# Redesigning a minibinder against a bacterial SseB N-terminal domain protein

The target is the SseB protein N-terminal domain-containing protein, from bacteria.

Target sequence: MDVMEVAQVLANAHRAEDPATTAVYLASDPRGSEVRLVEVSASVESTGEVLPFRFRSSPEKGVPLESVVVLLSEDEWRRVQAGELHLPDGWGSPEALRPVV

Starting binder, 93 residues: QRRPEVVIEDGVVTLTLANDPDGAVIVLDLTQEEPTVTLLRPSDPGKAKVFPASDLDKLDPDILREVFDPDDPAIFGNEDQIKRILLMLYRAR

In silico complex, binder last:
């Protein structure tokens, strides 16, 4: 699977399990070394911090899934879009994020 | 200053929260008919706690303090994010 197909599998799983997920975006990785996801959830409480975490799986069928995920509240997402809160370095601008679903 | 890491292999989810010998490990075992969560501080395994994954929504900071270093910023300050990640993975199985 290519990177967008991997991101779509992950996003569909997250939306099925968390109906409060309102959006999933694929972020830039200029080196092409990891899948970077920004996930937005209406049920997540704002912390004012952006904390990426590494996510890795090895399914029995298909390509191993590895991603780095930033989980945001809707308010944190709004702050990112307004330039008041920043995604991790190298993730690109919010305008460059690619919707996954 | 290491990112938290979630590893999923063969239905076992391991969340590693620190990068030192007194680290913090949370294991969500989805391989059993009744999935379990283990809270483990490798340097003090006698404090480990195991509970059904169906009780994940009841996980609170006091339970975490019984197992992990109360000064560990990888856990304390991030409890809601840790709990949400575990619930998402449990429900996705």
């Amino acid at each position: 699977m290519d990177v967008m197909e991997v991101a779509q599998v992950l996003a569909n799983a997250h939306r099925a399990e968390d109906p409060a997920t309102t959006a999933v975006y694929l972020a830039s990785d200029p080196r092409g070394s990891e899948v970077r996801l920004v996930e937005v959830s209406a049920s997540v409480e704002s912390t004012g911090e952006v904390l990426p975490f590494r996510f890795r799986s090895s399914p029995e069928k298909g390509v191993p899934l590895e991603s780095v995920v930033v989980l945001l509240s809707e308010d944190e997402w709004r702050r990112v879009q307004a330039g008041e809160l920043h995604l991790p370095d190298g993730w690109g601008s919010p305008e460059a994020l690619r919707p996954v679903v | 200053q290491r990112r938290p890491e979630v590893v999923i292999e063969d239905g076992v989810v391991t969340l590693t929260l620190a990068n030192d010998p007194d680290g913090a490990v949370i294991v969500l075992d989805l391989t059993q008919e009744e999935p379990t969560v283990t809270l483990l501080r490798p340097s003090d395994p006698g404090k480990a706690k195991v509970f059904p994954a169906s009780d994940l929504d009841k996980l609170d900071p006091d339970i975490l303090r019984e197992v992990f270093d109360p000064d560990d910023p990888a856990i304390f300050g991030n409890e809601d994010q840790i709990k949400r990640i575990l619930l998402m993975l449990y429900r996705a199985r």

Every structure and every outcome below comes from a structure prediction model; no assay has measured any of this binding.

## 1. P4L and V6Y

Re: P4L plus V6Y on this binder: predicted to bind the target far more loosely, so the starting design remained the parent. Both residues sit on the binder's first strand, which pairs with a target strand. In the parent, P4 lay against the target's L51 and F53 and shared a backbone-backbone H-bond with R54. V6 touched F53 and F55, with backbone-backbone H-bonds to R54 and R56. For the candidate, the model could not settle on a reliable placement, so the new contacts can't be read. One possible reason is size: tyrosine is much bulkier than valine. The pair was tried together, though, so the blame can't be divided.

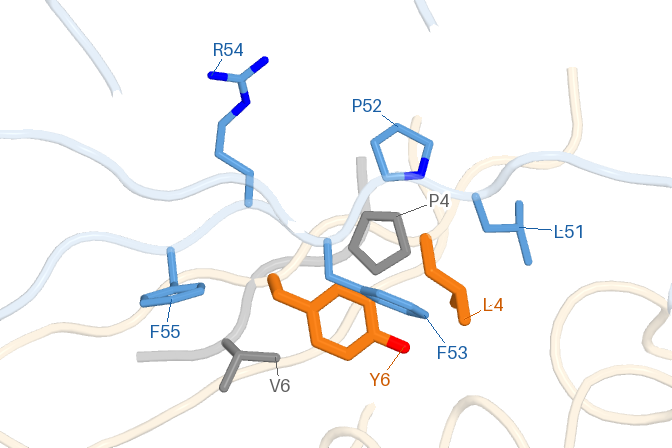
Close-up of P4L and V6Y, with the old side chains in gray, the new ones in orange and the target's L51, P52, F53, R54 and F55 in blue. In every panel, a dashed line is a polar contact in that particular model; the discussion ignores those that don't recur across predictions.

## 2. P4F and Q81R

Scored P4F with Q81R. Verdict: a large predicted gain, and this candidate became the new parent. F4 kept the contacts with the target's L51 and F53 and the backbone pairing with R54, and added a backbone-backbone H-bond with P52. On the binder's second helix, Q81 had only rested on L51. R81 instead lay against V44, F53 and L71, its side chain H-bonded to the backbone of E45 and L71, and it formed a salt bridge with E76. The likely reason is that position 81 gained a positive charge within reach of an acidic residue. The whole pose also shifted, costing R3 its salt bridge with E34, and the two substitutions were not separated.

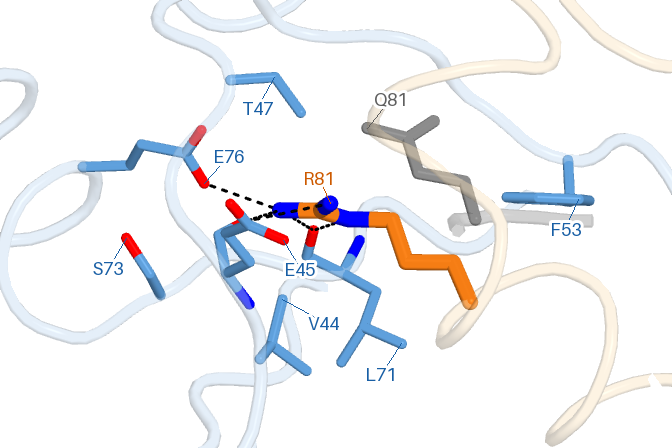
Close-up of Q81R, with the target's V44, E45, T47, F53, L71, S73 and E76.

## 3. Q1E and L87P

The variant carrying Q1E and L87P showed poorer predicted binding, and the parent was kept. Q1, in the loop at the start of the binder, had rested on the target's P88; E1 only grazed P52 and P88. L87, on the second helix, had packed against E17, and P87 had little more than a passing touch there. Nearby, M88 lost its contact with A13, while L89 picked up F55. Proline generally disrupts helices, which may be why this part of the interface weakened, although Q1E changed at the same time.

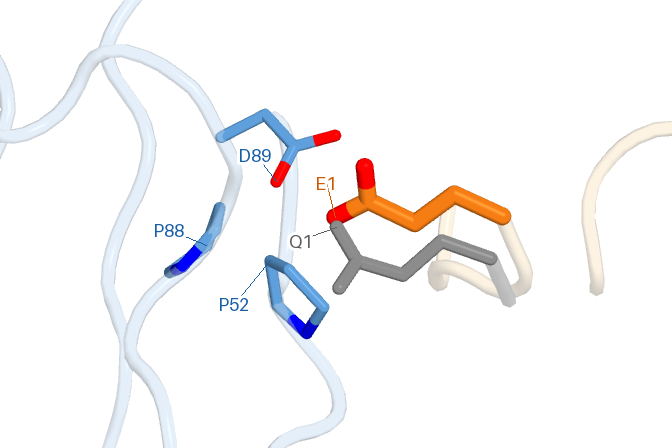
Close-up of Q1E, with the target's P52, P88 and D89.

## 4. R81I and M88L

Re: R81I plus M88L on this binder: predicted to bind the target more loosely, so the parent stayed. I81 still sat against the target's V44, F53 and L71, and added S46. What it lost was polar: the side-chain H-bonds to the backbone of E45 and L71, and the salt bridge with E76. L88 touched the same three residues as M88 had, namely A13, H14 and E17. That makes the missing charge at position 81 the more likely reason, though the two substitutions were only tested together.

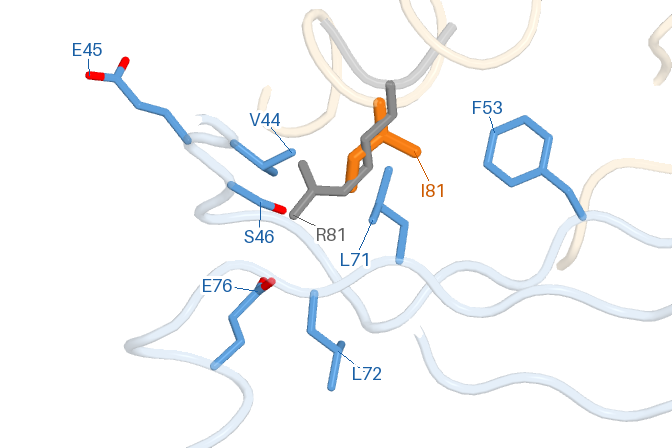
Close-up of R81I, with the target's V44, E45, S46, F53, L71, L72 and E76.

## 5. E9Q and L17F

Scored E9Q with L17F. Verdict: a predicted loss, and nothing was carried forward. E9, at the end of the binder's first strand, had touched the target's S58 with its negative charge close to that of E60. Q9 removed the like charges but made no steady contact of its own. On the second strand, L17 had not been touching the target, and F17 now reached L51. On paper that looks like a fair exchange, so the contacts don't explain the result.

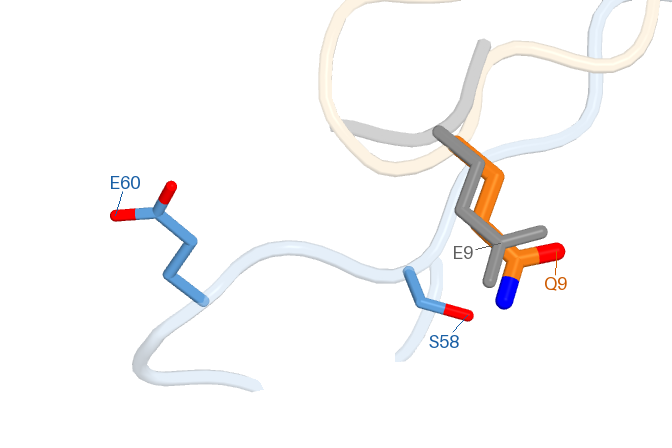
Close-up of E9Q, with the target's S58 and E60.

## 6. D10E and R81I

The variant with D10E and R81I showed much poorer predicted binding, and the parent held its place. D10 sits in the loop after the first strand and had only brushed the target's K61, so it had little contact to lose. R81 had much more: its packing against V44, F53 and L71, its H-bonds to the backbone of E45 and L71, and its salt bridge with E76. No dependable pose came out for the candidate, so its contacts are unknown. Isoleucine cannot replace arginine's charge opposite E76, which may have contributed, but D10E can't be ruled out.

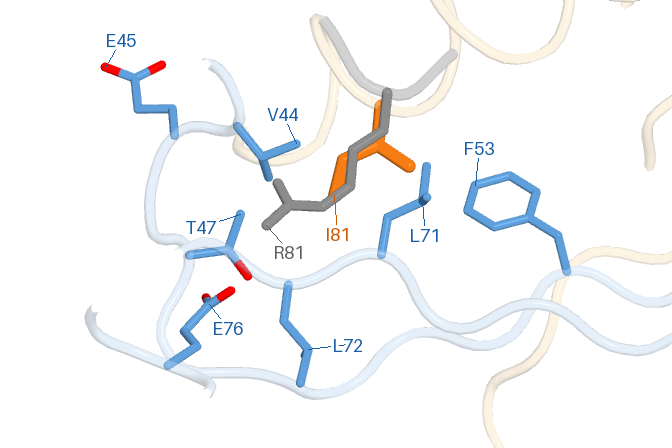
Close-up of R81I, with the target's V44, E45, T47, F53, L71, L72 and E76.

## 7. R3Q and I85W

Re: R3Q plus I85W on this binder: predicted to bind the target more tightly, and both substitutions went into the new parent. R3, in the loop before the first strand, had sat against the target's P52 with its positive charge close to R54. Q3 kept P52 and removed the like charge. On the second helix, I85 had touched F53 and F55; W85 held both and extended to H14 and V69. The larger aromatic surface is a plausible reason for the gain. It came despite some losses elsewhere, including V6's contact with F53 and L87's with E17. How much each substitution contributed is not known from this trial.

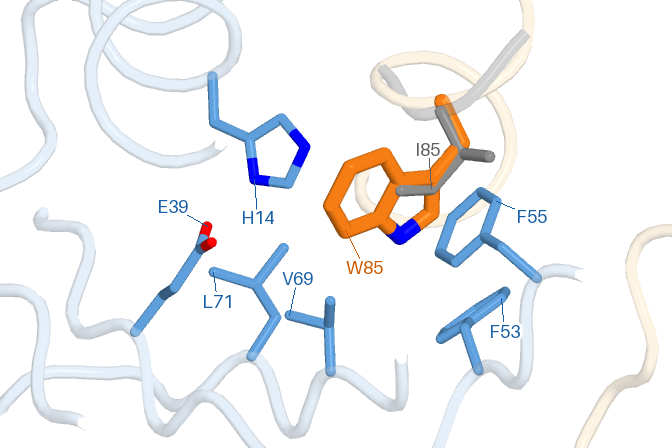
Close-up of I85W, with the target's H14, E39, F53, F55, V69 and L71.

## 8. R81L and R91E

Scored R81L with R91E. Verdict: a large predicted loss, so the parent was unchanged. L81 packed against the target's L51, F53 and L71, but gave up the salt bridge with E76 and the H-bonds to the backbone of E45 and L71. R91, near the end of the second helix, had packed on E17 and paired with it in a salt bridge. E91 put a negative charge beside that same negative residue. Unfavorable charge at both positions probably explains the drop, without showing which mattered more.

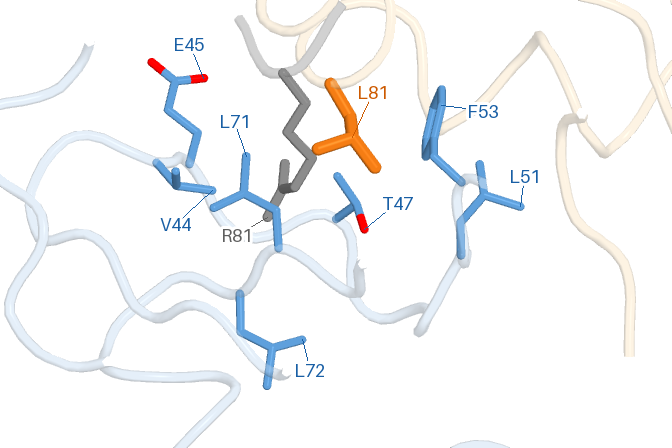
Close-up of R81L, with the target's V44, E45, T47, L51, F53, L71 and L72.

## 9. E9L and D80E

The variant with E9L and D80E showed essentially unchanged predicted binding, and the parent was retained. In this parent E9 made only slight contact with the target's S58, and L9 did the same. D80, on the second helix, had rested on V44 and H-bonded through its side chain to the backbone of E45, while its charge sat close to E45's own. E80 merely skimmed S43 and V44. Losing an H-bond and a like-charge contact together may have roughly balanced out.

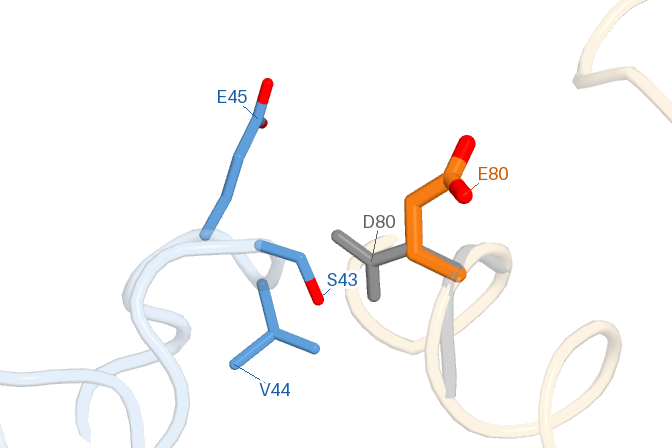
Close-up of D80E, with the target's S43, V44 and E45.

## 10. E9T and R81W

Re: E9T plus R81W on this binder: predicted to bind the target far more loosely, so neither was kept. E9 had been making only that slight contact with S58. R81 was again the residue with more to lose: packing on the target's V44, F53 and L71, backbone H-bonding at E45 and L71, and the salt bridge with E76. The model gave no trustworthy placement for the candidate. Tryptophan is large and aromatic but carries no charge to offer E76, a possible reason for the result, with E9T as an untested partner.

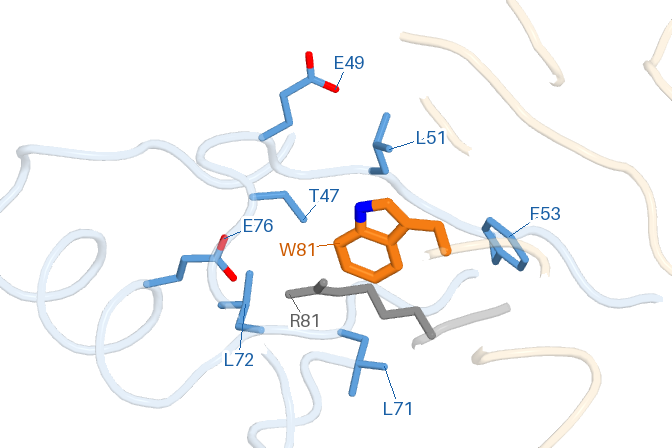
Close-up of R81W, with the target's T47, E49, L51, F53, L71, L72 and E76.

## 11. W85I and R91K

Scored W85I with R91K. Verdict: a predicted loss, and the parent stood. I85 returned to touching only the target's F53 and F55, giving up H14 and V69. K91 kept both the packing and the salt bridge that R91 had made with E17, as expected from another positive side chain. The smaller reach at position 85 is therefore the likelier cause. This supports W85 having helped when it was introduced, but R91K keeps the test from being a clean one.

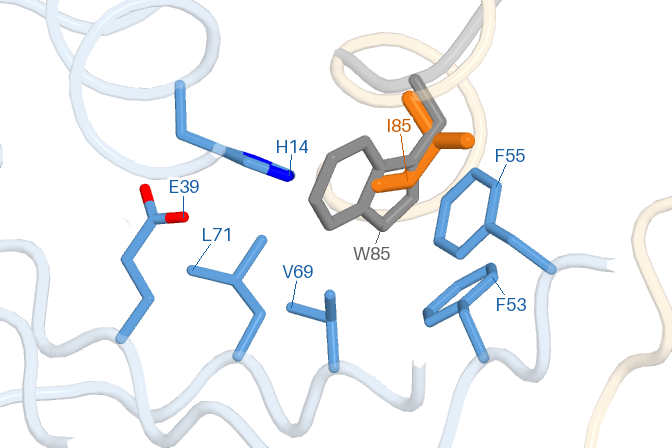
Close-up of W85I, with the target's H14, E39, F53, F55, V69 and L71.

## 12. F4K and R91N

The variant with F4K and R91N showed much poorer predicted binding, and the parent was kept. F4 had packed against the target's L51 and F53, with backbone-backbone H-bonds to P52 and R54. R91 had packed on E17 and formed a salt bridge with it. The candidate's pose was too uncertain to read. Lysine puts a charge where an aromatic ring had met hydrophobic residues, and asparagine has no charge to pair with E17; either or both could account for the loss.

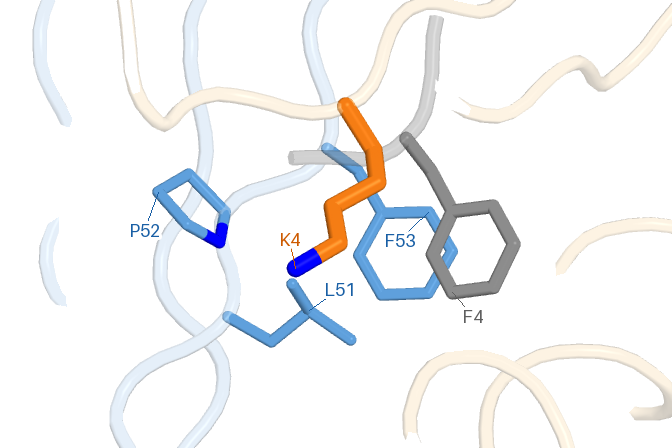
Close-up of F4K, with the variant laid onto the earlier design's pose beside the target's L51, P52 and F53.

## 13. G77A and M88R

Re: G77A plus M88R on this binder: predicted to bind the target more tightly, and the pair became part of the parent. At the start of the second helix, G77 had barely met the target's T47. A77 packed on E49, and its backbone H-bonded to T47. Further along, M88 had rested on H14 and E17. R88 kept E17, added D18, made salt bridges with D18 and E39, and H-bonded to T21. A positive side chain among acidic residues is the likely benefit, even though R84 lost its salt bridge with E39 and R91 lost its own with E17. G77A may also have contributed.

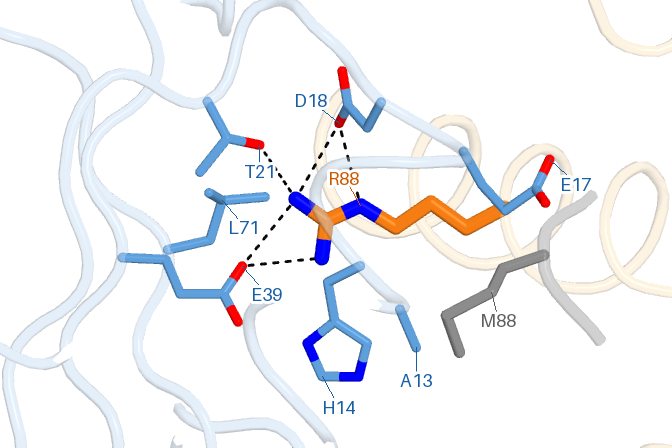
Close-up of M88R, with the target's A13, H14, E17, D18, T21, E39 and L71.

## 14. V6I and A74R

Scored V6I with A74R. Verdict: a large predicted loss, so the parent remained. I6 kept the contact with the target's F55 and the backbone-backbone H-bonds with R54 and R56, and even added F53. A74, on the second helix, had only grazed L51, and R74 found no lasting contact. A77 lost its contacts with T47 and E49, and N78 lost its H-bond to the backbone of E49. Those losses point the right way, but they hardly explain so large a drop.

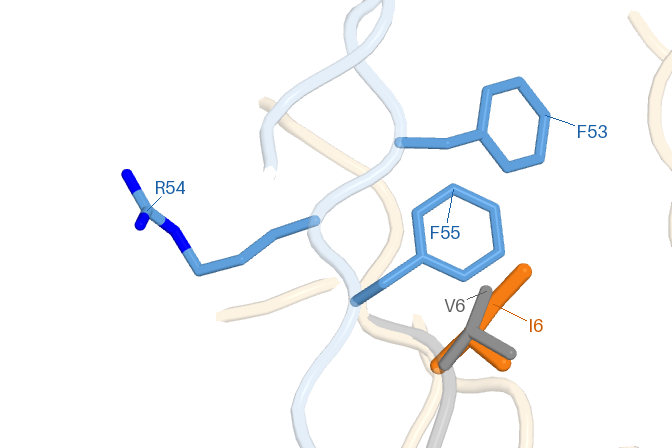
Close-up of V6I, with the target's F53, R54 and F55.

## 15. N78Y and W85T

The variant with N78Y and W85T showed much poorer predicted binding, and the parent stayed. Y78 kept N78's side-chain H-bonds to the backbone of the target's E49 and L51, and packed more widely, on T47, E49, L51 and F53. T85 still touched F53 and F55 but lost H14 and V69. Threonine is far smaller than tryptophan, so the lost aromatic surface at position 85 is the likelier reason. A77 also lost its contacts with T47 and E49, and N78Y may have played a part in that.

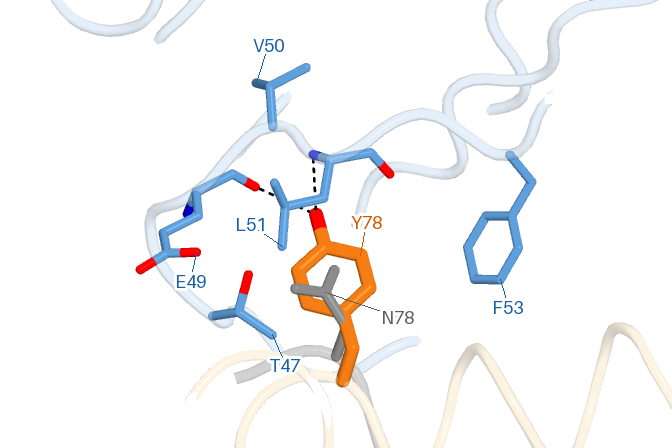
Close-up of N78Y, with the target's T47, E49, V50, L51 and F53.

## 16. D57R and N78Q

Re: D57R plus N78Q on this binder: predicted to bind the target more loosely, leaving the parent as it was. Position 57, in a loop, had no steady contact with the target before or after. N78 had H-bonded through its side chain to the backbone of E49 and L51 while packing on L51. Q78 still packed there, but H-bonded to T47 and E49 instead. A77 again lost T47 and E49. Glutamine's extra length may have disturbed a close fit, though D57R was present too.

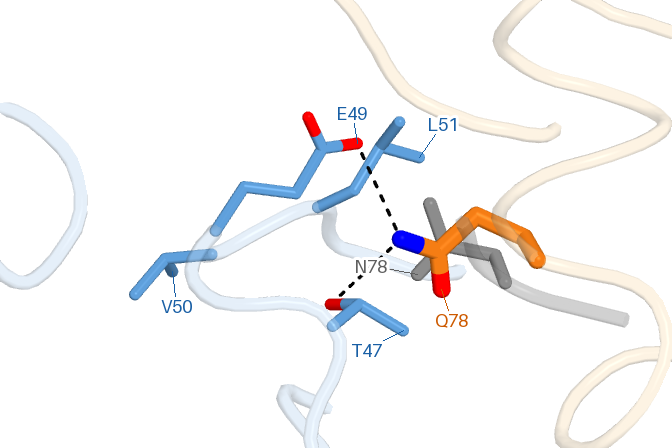
Close-up of N78Q, with the target's T47, E49, V50 and L51.

The best design overall was the candidate from trial 13, carrying R3Q, P4F, G77A, Q81R, I85W and M88R. It was predicted to bind far better than the starting design.

Final binder: QRQFEVVIEDGVVTLTLANDPDGAVIVLDLTQEEPTVTLLRPSDPGKAKVFPASDLDKLDPDILREVFDPDDPAIFANEDRIKRWLLRLYRAR

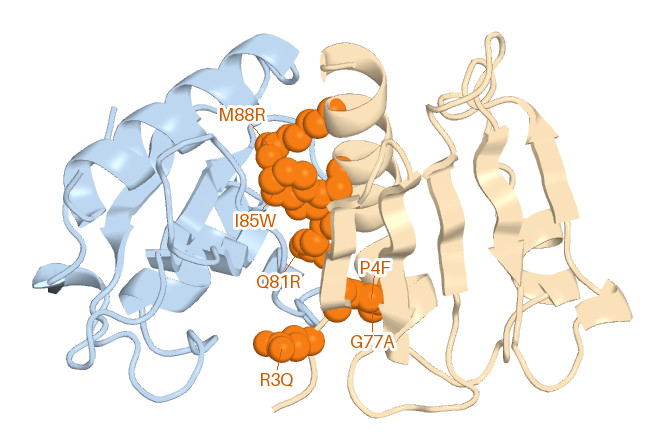
The whole final complex, with the target in pale blue, the binder in pale orange and the side chains that differ from the start as orange spheres.

## What this target wants from a binder

The predictions favor a binder strand paired with the target's R54 and R56, and a helix lying across F53, F55 and the acidic residues nearby. On the strand, position 4 favors an aromatic side chain against L51 and F53; leucine and lysine both fared far worse there, each alongside another substitution. Position 6 is best left as valine, since tyrosine and isoleucine both came with large losses, again in pairs.

On the helix, position 81 favors arginine, which can reach E76 and the backbone of E45 and L71. Isoleucine, leucine and tryptophan all did worse, though never tested alone. Position 85 favors tryptophan, spanning H14, F53, F55 and V69; isoleucine and threonine cover less. Position 88 appears to favor arginine near D18 and E39, with G77A sharing the credit. Position 78 seems to suit asparagine, whose side chain meets the backbone of E49 and L51.

Position 91 is best kept positive beside E17. Avoid a negative charge there, a proline within the helix, and trading the charge at position 81 for greasy bulk. Position 9 matters less clearly: leucine there, together with D80E, made no predicted difference.